Engineer: The target is a universal stress protein from Halorientalis: MVFLVPYDGSELSKAALERATDFASDEEIIALTVIPSGRHYAEMKGWTDETVAADDVQSRLEAEVADIAPQATFEVVRTESRPPSAKIAKIIRRKAIAHDASVVFLGSAHAGRRTSPVSSIGPGVVSDESYDVYLARTRN

The starting binder is a nanobody: QVQLQESGGGLVQAGGSLRLSCAASGSTISGDVAGWYRQAPGKQREFVAISLRRPTFYAGSVKGRFTISRDNAKNTVYLQMNSLEPEDTAVYYCNVAQLAAEYWGQGTQVTVSA

Where do they meet?

Analyst: All structures and binding outcomes here are computed predictions, not measurements. Numbering runs sequentially along each chain, without an antibody scheme. The target offers a hydrophobic patch of Phe3, Phe23, Val103 and Tyr134, covered by the binder's Val33 in CDR1, framework Phe47, and Ile50, Leu52 and Phe57 in CDR2. CDR2 also meets target Asp132, while CDR3 lies against target Leu135 and Arg137.

Engineer: Binder Tyr58 has no steady contact, and Ala101 grazes target Arg137. Would Tyr58Met/Ala101Asn likely compromise the binder's hold?

Analyst: Yes, the predicted hold weakens. Met58 finds no steady partner, and Asn101 grazes target His110. Binder Leu52 loses its packing on target Tyr134, and Arg54 loses some contact with target Tyr131 and Asp132, so the cost may be indirect.

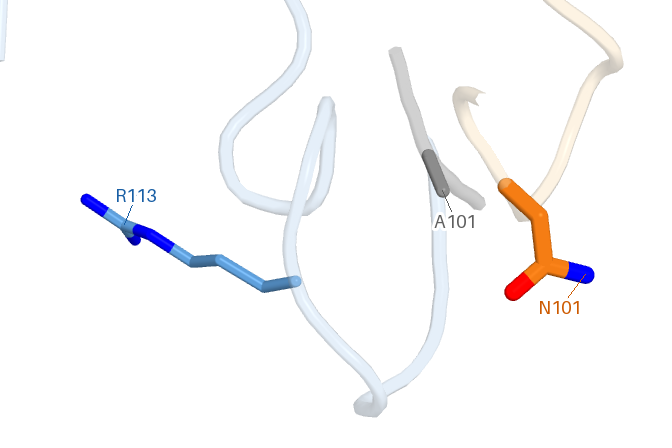
Ala101Asn near target Arg113, with the old side chain gray, the new one orange and the target blue. These views use one predicted model apiece and draw its polar contacts as dashes; the description keeps to bonds found in a majority of the models.

Engineer: Binder Arg54 forms a salt bridge with target Asp132, Pro55 rests on that aspartate, Phe57 covers target Phe3, Glu27 and Val103, and Tyr58 is free. True or false: Arg54Asn/Pro55His/Phe57Arg/Tyr58Gln is predicted to bind less well than the starting design.

Analyst: True, far less well, and no reliable pose emerges. Removing a salt bridge and an aromatic contact together could explain it, though no single substitution can be blamed.

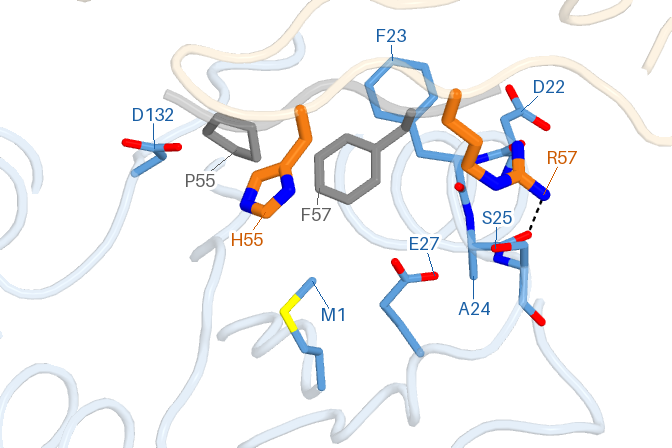
Phe57Arg and Pro55His with target Phe23, Glu27 and Asp132.

Engineer: Binder Ile50 sits against target Phe23 and Tyr134. Leu99 touches target Leu135, and its backbone hydrogen-bonds to Arg137. Is Ile50Lys/Leu99Ile a gain or a loss?

Analyst: A large predicted loss, and the binder cannot be placed with confidence. Burying lysine's charge between aromatic rings is the likelier cause, although Ile99 may contribute.

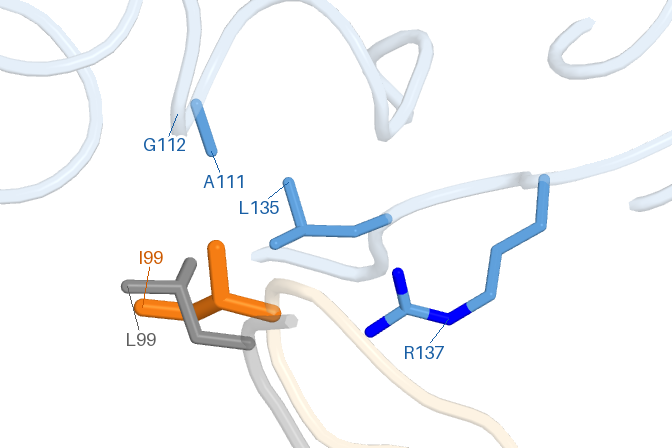
Leu99Ile, laid onto the earlier design's pose, with target Leu135 and Arg137.

Engineer: Binder Val33 touches target Tyr134, Arg53 pairs with target Asp132, Leu99 meets target Leu135 and Arg137, and Ala100 grazes that arginine. Explain what Val33Asn/Arg53Lys/Leu99Asp/Ala100Glu does.

Analyst: It enhances predicted binding and becomes the current lead. Glu100 now lies against target His110 and Ala111, while Asp99 keeps the backbone bond to Arg137. Asn33 and Lys53 make only faint contacts, and binder Gln98 loses its bond to Arg137. The wider reach of CDR3 may outweigh those losses, but the credit belongs to the set.

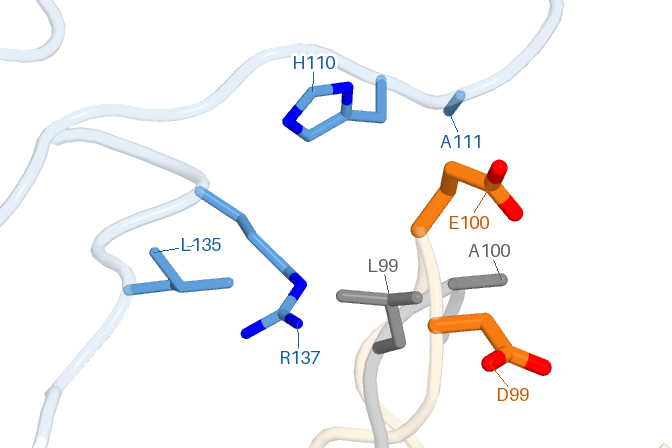
Leu99Asp and Ala100Glu with target His110, Ala111, Leu135 and Arg137.

Engineer: Binder Asn33 brushes target Val133 and Tyr134. Arg54, besides its salt bridge, hydrogen-bonds to the target backbone at Glu129 and Tyr131. What affinity change is expected for Asn33Met/Arg54Lys?

Analyst: A decrease is expected. Met33 packs against Tyr134, but Lys54 merely rests on target Asp132. Lysine probably cannot reproduce the spread of bonds made by arginine's guanidinium group.

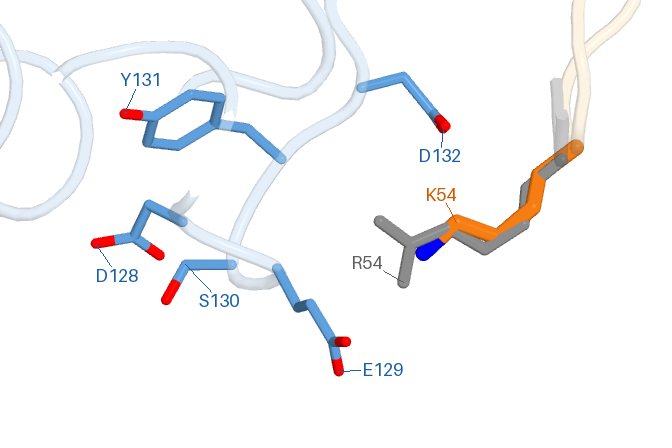
Arg54Lys with target Glu129, Tyr131 and Asp132.

Engineer: Binder Asp32 has no steady partner, Asn33 brushes target Tyr134, Asp99 bonds to target Arg137, and Glu100 meets target His110 and Ala111. Would Asp32Tyr/Asn33Phe/Asp99Val/Glu100Ser bind weaker than the current lead, or stronger?

Analyst: Much weaker, by prediction. Tyr32 stays free, Phe33 meets Tyr134, Val99 adds contact with target Leu135, and Ser100 only grazes Arg137. The added packing evidently does not compensate, perhaps because the Glu100 contacts and three negative charges disappear.

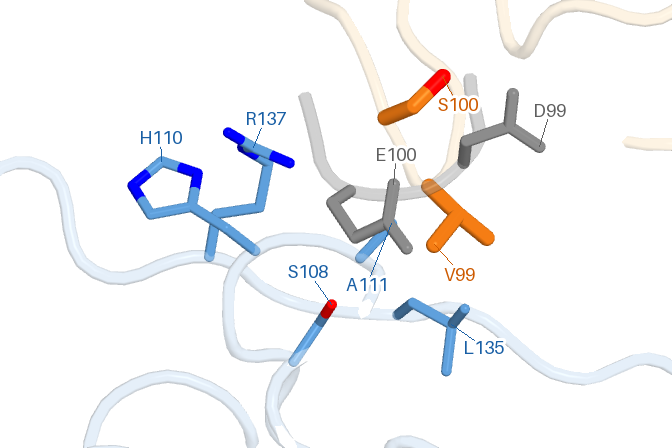
Glu100Ser and Asp99Val with target His110, Ala111, Leu135 and Arg137.

Engineer: Binder Leu52 lies against target Val103 and Tyr134. Would Leu52Asn likely compromise the hold?

Analyst: Yes, severely in the prediction, leaving no dependable pose. Asparagine is similar in size but polar, so this lone substitution suggests that the position needs a hydrophobic side chain.

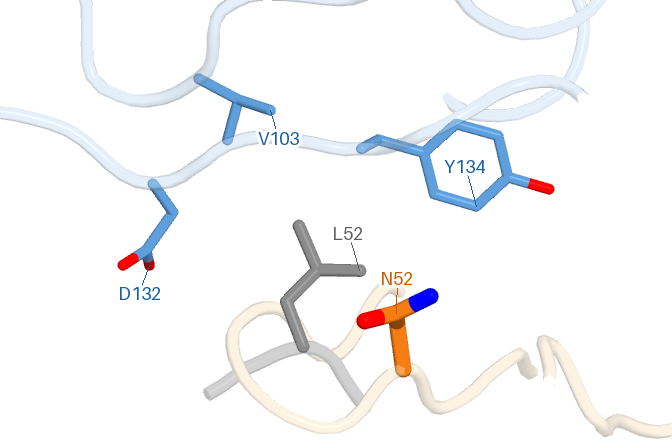
Leu52Asn with target Val103, Asp132 and Tyr134.

Engineer: Binder Ile50 and Phe57 cover the hydrophobic patch, both touching target Phe23. Asn33 skims its edge, and Asp99 bonds to target Arg137. True or false: Asn33Leu/Ile50Asn/Phe57Leu/Asp99Ser is predicted to fall short of the current lead.

Analyst: True, predicted binding is far poorer, with no trustworthy placement. A polar residue at 50 and a smaller one at 57 plausibly leave the patch badly covered.

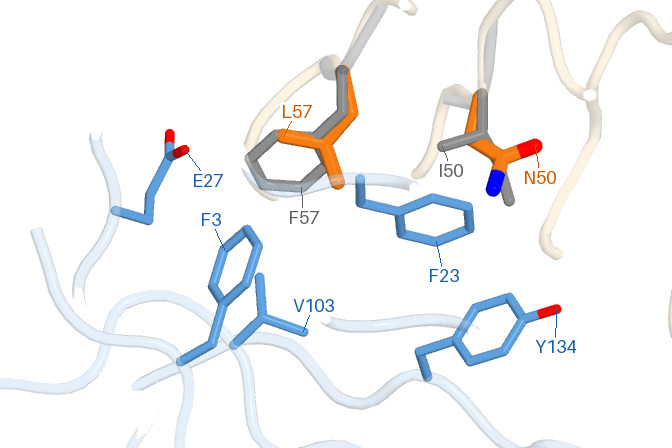
Phe57Leu and Ile50Asn, laid onto the earlier design's pose, with target Phe3, Phe23, Val103 and Tyr134.

Engineer: Binder Asn33 only skims target Val133 and Tyr134. Is Asn33Thr alone a gain or a loss?

Analyst: A predicted gain, making this the current lead. Thr33 packs against Tyr134, and its small branched side chain probably fits the ring better than an amide does.

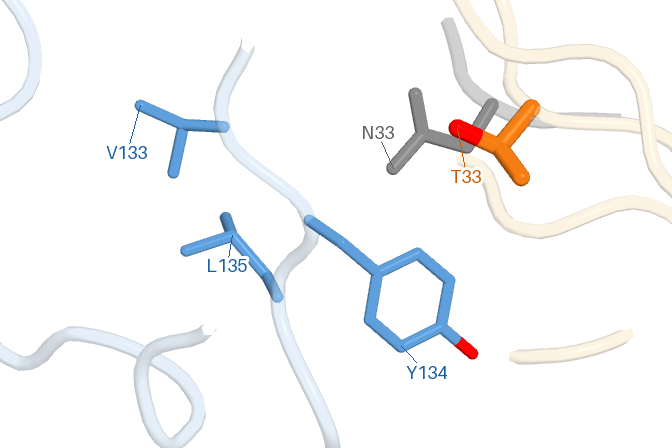
Asn33Thr with target Val133, Tyr134 and Leu135.

Engineer: Binder Ala101 hardly reaches target Arg137. Explain what Ala101Gln does.

Analyst: It leaves predicted binding about unchanged, so alanine stays. Gln101 also just grazes Arg137, and its extra length apparently finds nothing useful.

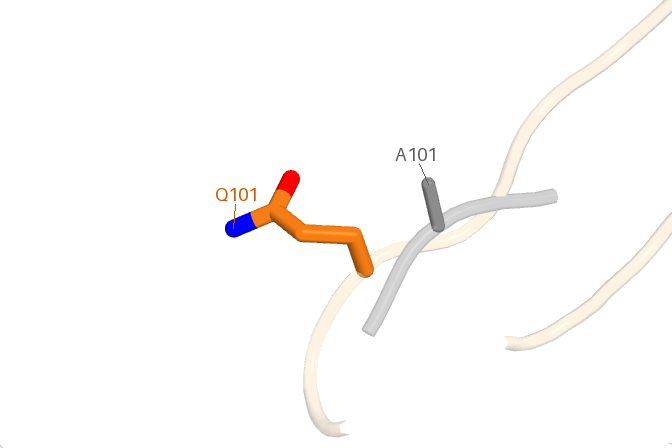
Ala101Gln, with no target residue close enough to be drawn.

Engineer: Binder Thr33 touches target Tyr134, Phe57 covers the patch, Ala97 grazes target Arg137, and Asp99 bonds to that arginine. What affinity change is expected for Thr33Asn/Phe57Tyr/Ala97Gln/Asp99Ser?

Analyst: A predicted decrease. New hydrogen bonds join Asn33 to target Val133, Tyr57 to target Ser102, and Gln97 to target Tyr134 and Leu135. However, Ser99 lacks the Arg137 bond, and binder Arg54 loses its bond to Tyr131. The new bonds may not repay those losses and the cost of stripping water from polar groups.

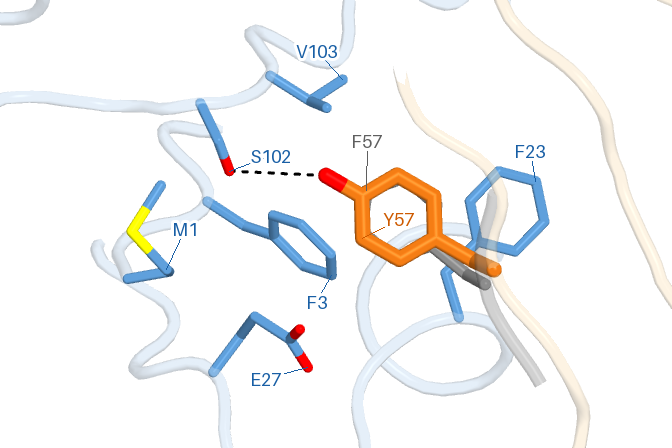
Phe57Tyr with target Phe3, Phe23, Ser102 and Val103.

Engineer: Binder Thr33 rests on target Tyr134, and Pro55 on target Asp132. Would Thr33Asn/Pro55Asn bind weaker or stronger?

Analyst: Stronger, by prediction, and it becomes the current lead. Asn55 hydrogen-bonds to the backbone of target Ser102, and to Asp132 through both side chain and backbone. Binder Lys53 gains a backbone bond to Asp132, and Leu52 trades Tyr134 for Asp132. Asn33 returns to its faint contacts and undoes an earlier gain, so the improvement points to Pro55Asn. Unlike proline, asparagine has a backbone NH to donate, which may be the reason.

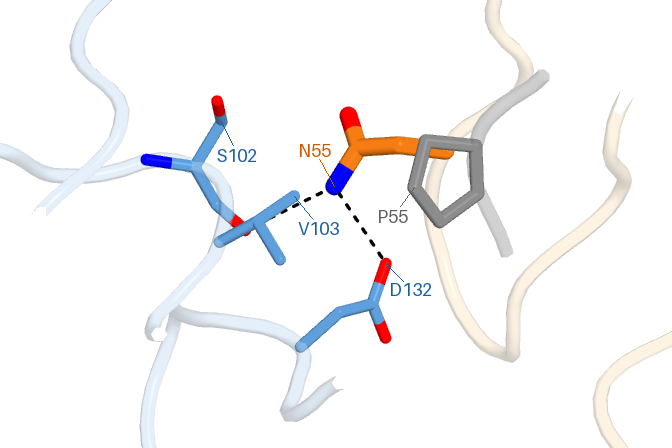
Pro55Asn with target Ser102, Val103 and Asp132.

Engineer: Binder Leu52 now touches target Val103 and Asp132, while Ala101 still grazes target Arg137. Would Leu52Ile/Ala101Gly likely compromise the hold?

Analyst: Yes, the modelled hold loosens. Ile52 meets target Phe23 and Tyr134 instead, and Gly101 remains marginal. Despite some new contacts elsewhere, binder Lys53 loses its backbone bond to Asp132. Side-chain shape may matter at 52, though glycine's flexibility could also cost something.

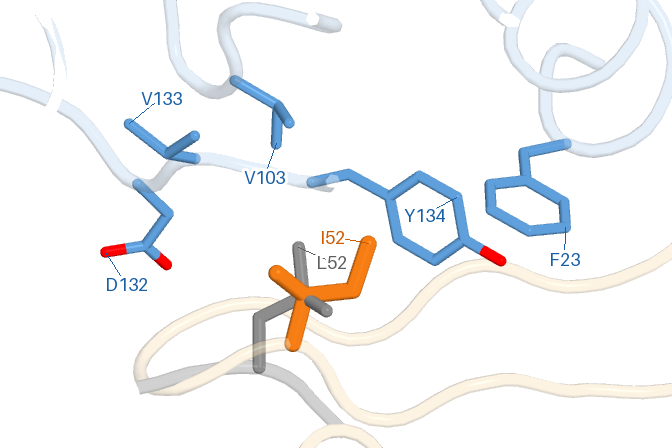
Leu52Ile with target Phe23, Val103, Asp132 and Tyr134.

Engineer: Binder Leu52 and Phe57 share target Val103, with Phe57 also covering target Phe3 and Glu27. True or false: Leu52Arg/Phe57Ala is predicted to bind less well than the current lead.

Analyst: True, by a wide predicted margin, and the pose becomes uncertain. Adding a charge while removing an aromatic ring probably dismantles the hydrophobic core of the interface.

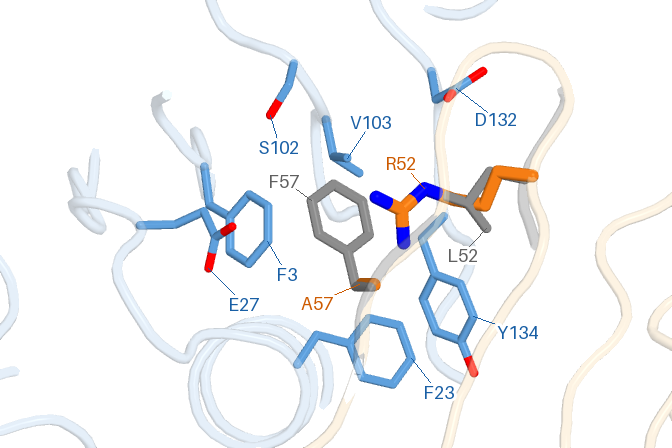
Leu52Arg and Phe57Ala, laid onto the earlier design's pose, with target Phe3, Val103 and Asp132.

Engineer: Binder Ile50 and Phe57 sit on the patch, Tyr58 brushes target Phe23 and Ser25, and Asp99 bonds to target Arg137. Is Ile50Leu/Phe57Tyr/Tyr58Leu/Asp99Asn a gain or a loss?

Analyst: A predicted loss. Leu50, Leu58 and Asn99 keep their predecessors' contacts, while Tyr57 gives up target Glu27 and bonds to target Ser102. Such modest contact changes do not clearly explain the result.

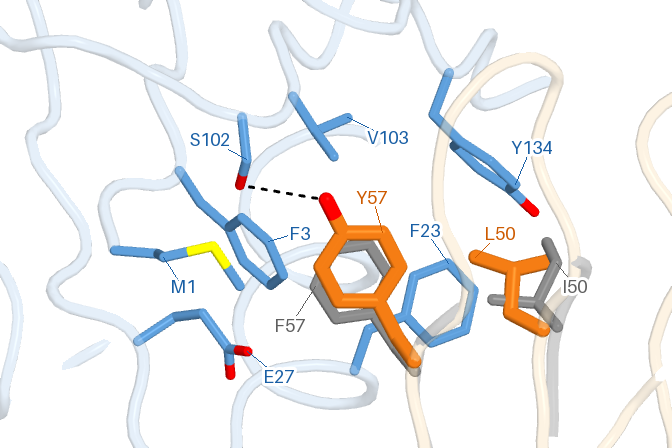
Phe57Tyr and Ile50Leu with target Phe3, Phe23, Glu27, Ser102 and Tyr134.

Engineer: Binder Asn55 hydrogen-bonds to target Ser102 and Asp132. Explain what Asn55Gly does.

Analyst: Computed binding stays about the same, so asparagine is retained. Gly55 keeps only the backbone bond to Asp132. Binder Arg54 loses its salt bridge and swaps its Tyr131 bond for packing, while Glu100 reaches target Arg113. The earlier gain at 55 therefore probably owes more to the backbone than to the asparagine side chain.

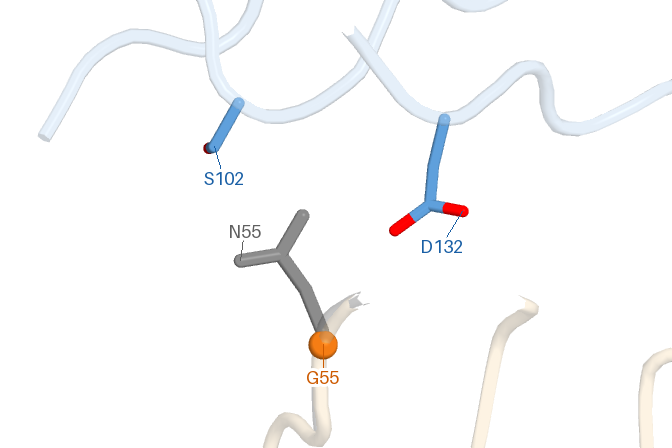
Asn55Gly with target Ser102 and Asp132.

Engineer: Which design is best overall?

Analyst: The one carrying Val33Asn/Arg53Lys/Pro55Asn/Leu99Asp/Ala100Glu, which has a confidently modelled interface and is predicted to bind far better than the start: QVQLQESGGGLVQAGGSLRLSCAASGSTISGDNAGWYRQAPGKQREFVAISLKRNTFYAGSVKGRFTISRDNAKNTVYLQMNSLEPEDTAVYYCNVAQDEAEYWGQGTQVTVSA

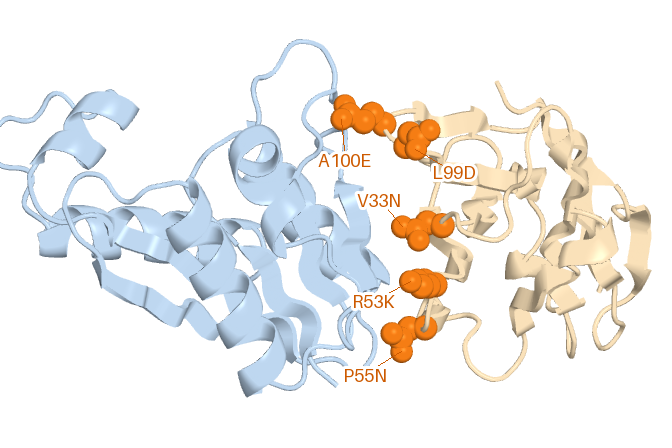
The final complex, with the target pale blue, the binder pale orange and side chains that differ from the start as orange spheres.

Engineer: What does this target want from a binder?

Analyst: The predictions favor hydrophobic cover for target Phe3, Phe23, Val103 and Tyr134, supplied by binder Phe47, Ile50, Leu52 and Phe57. The clearest evidence is for Leu52, since 50 and 57 change only alongside other positions and 47 never changes. Beside that core, they favor a CDR2 backbone that bonds to target Asp132, with arginine at 54 and asparagine or glycine at 55. In CDR3, acidic Asp99 and Glu100 belong to the favored set, meeting target Arg137 and the His110 loop. Threonine beats asparagine at 33, but remains untested with Asn55.

They disfavor polar or charged residues at binder positions 50 and 52, and every design that replaces Phe57 fares worse, even with tyrosine. Extra hydrogen bonds alone are no assurance of better predicted binding.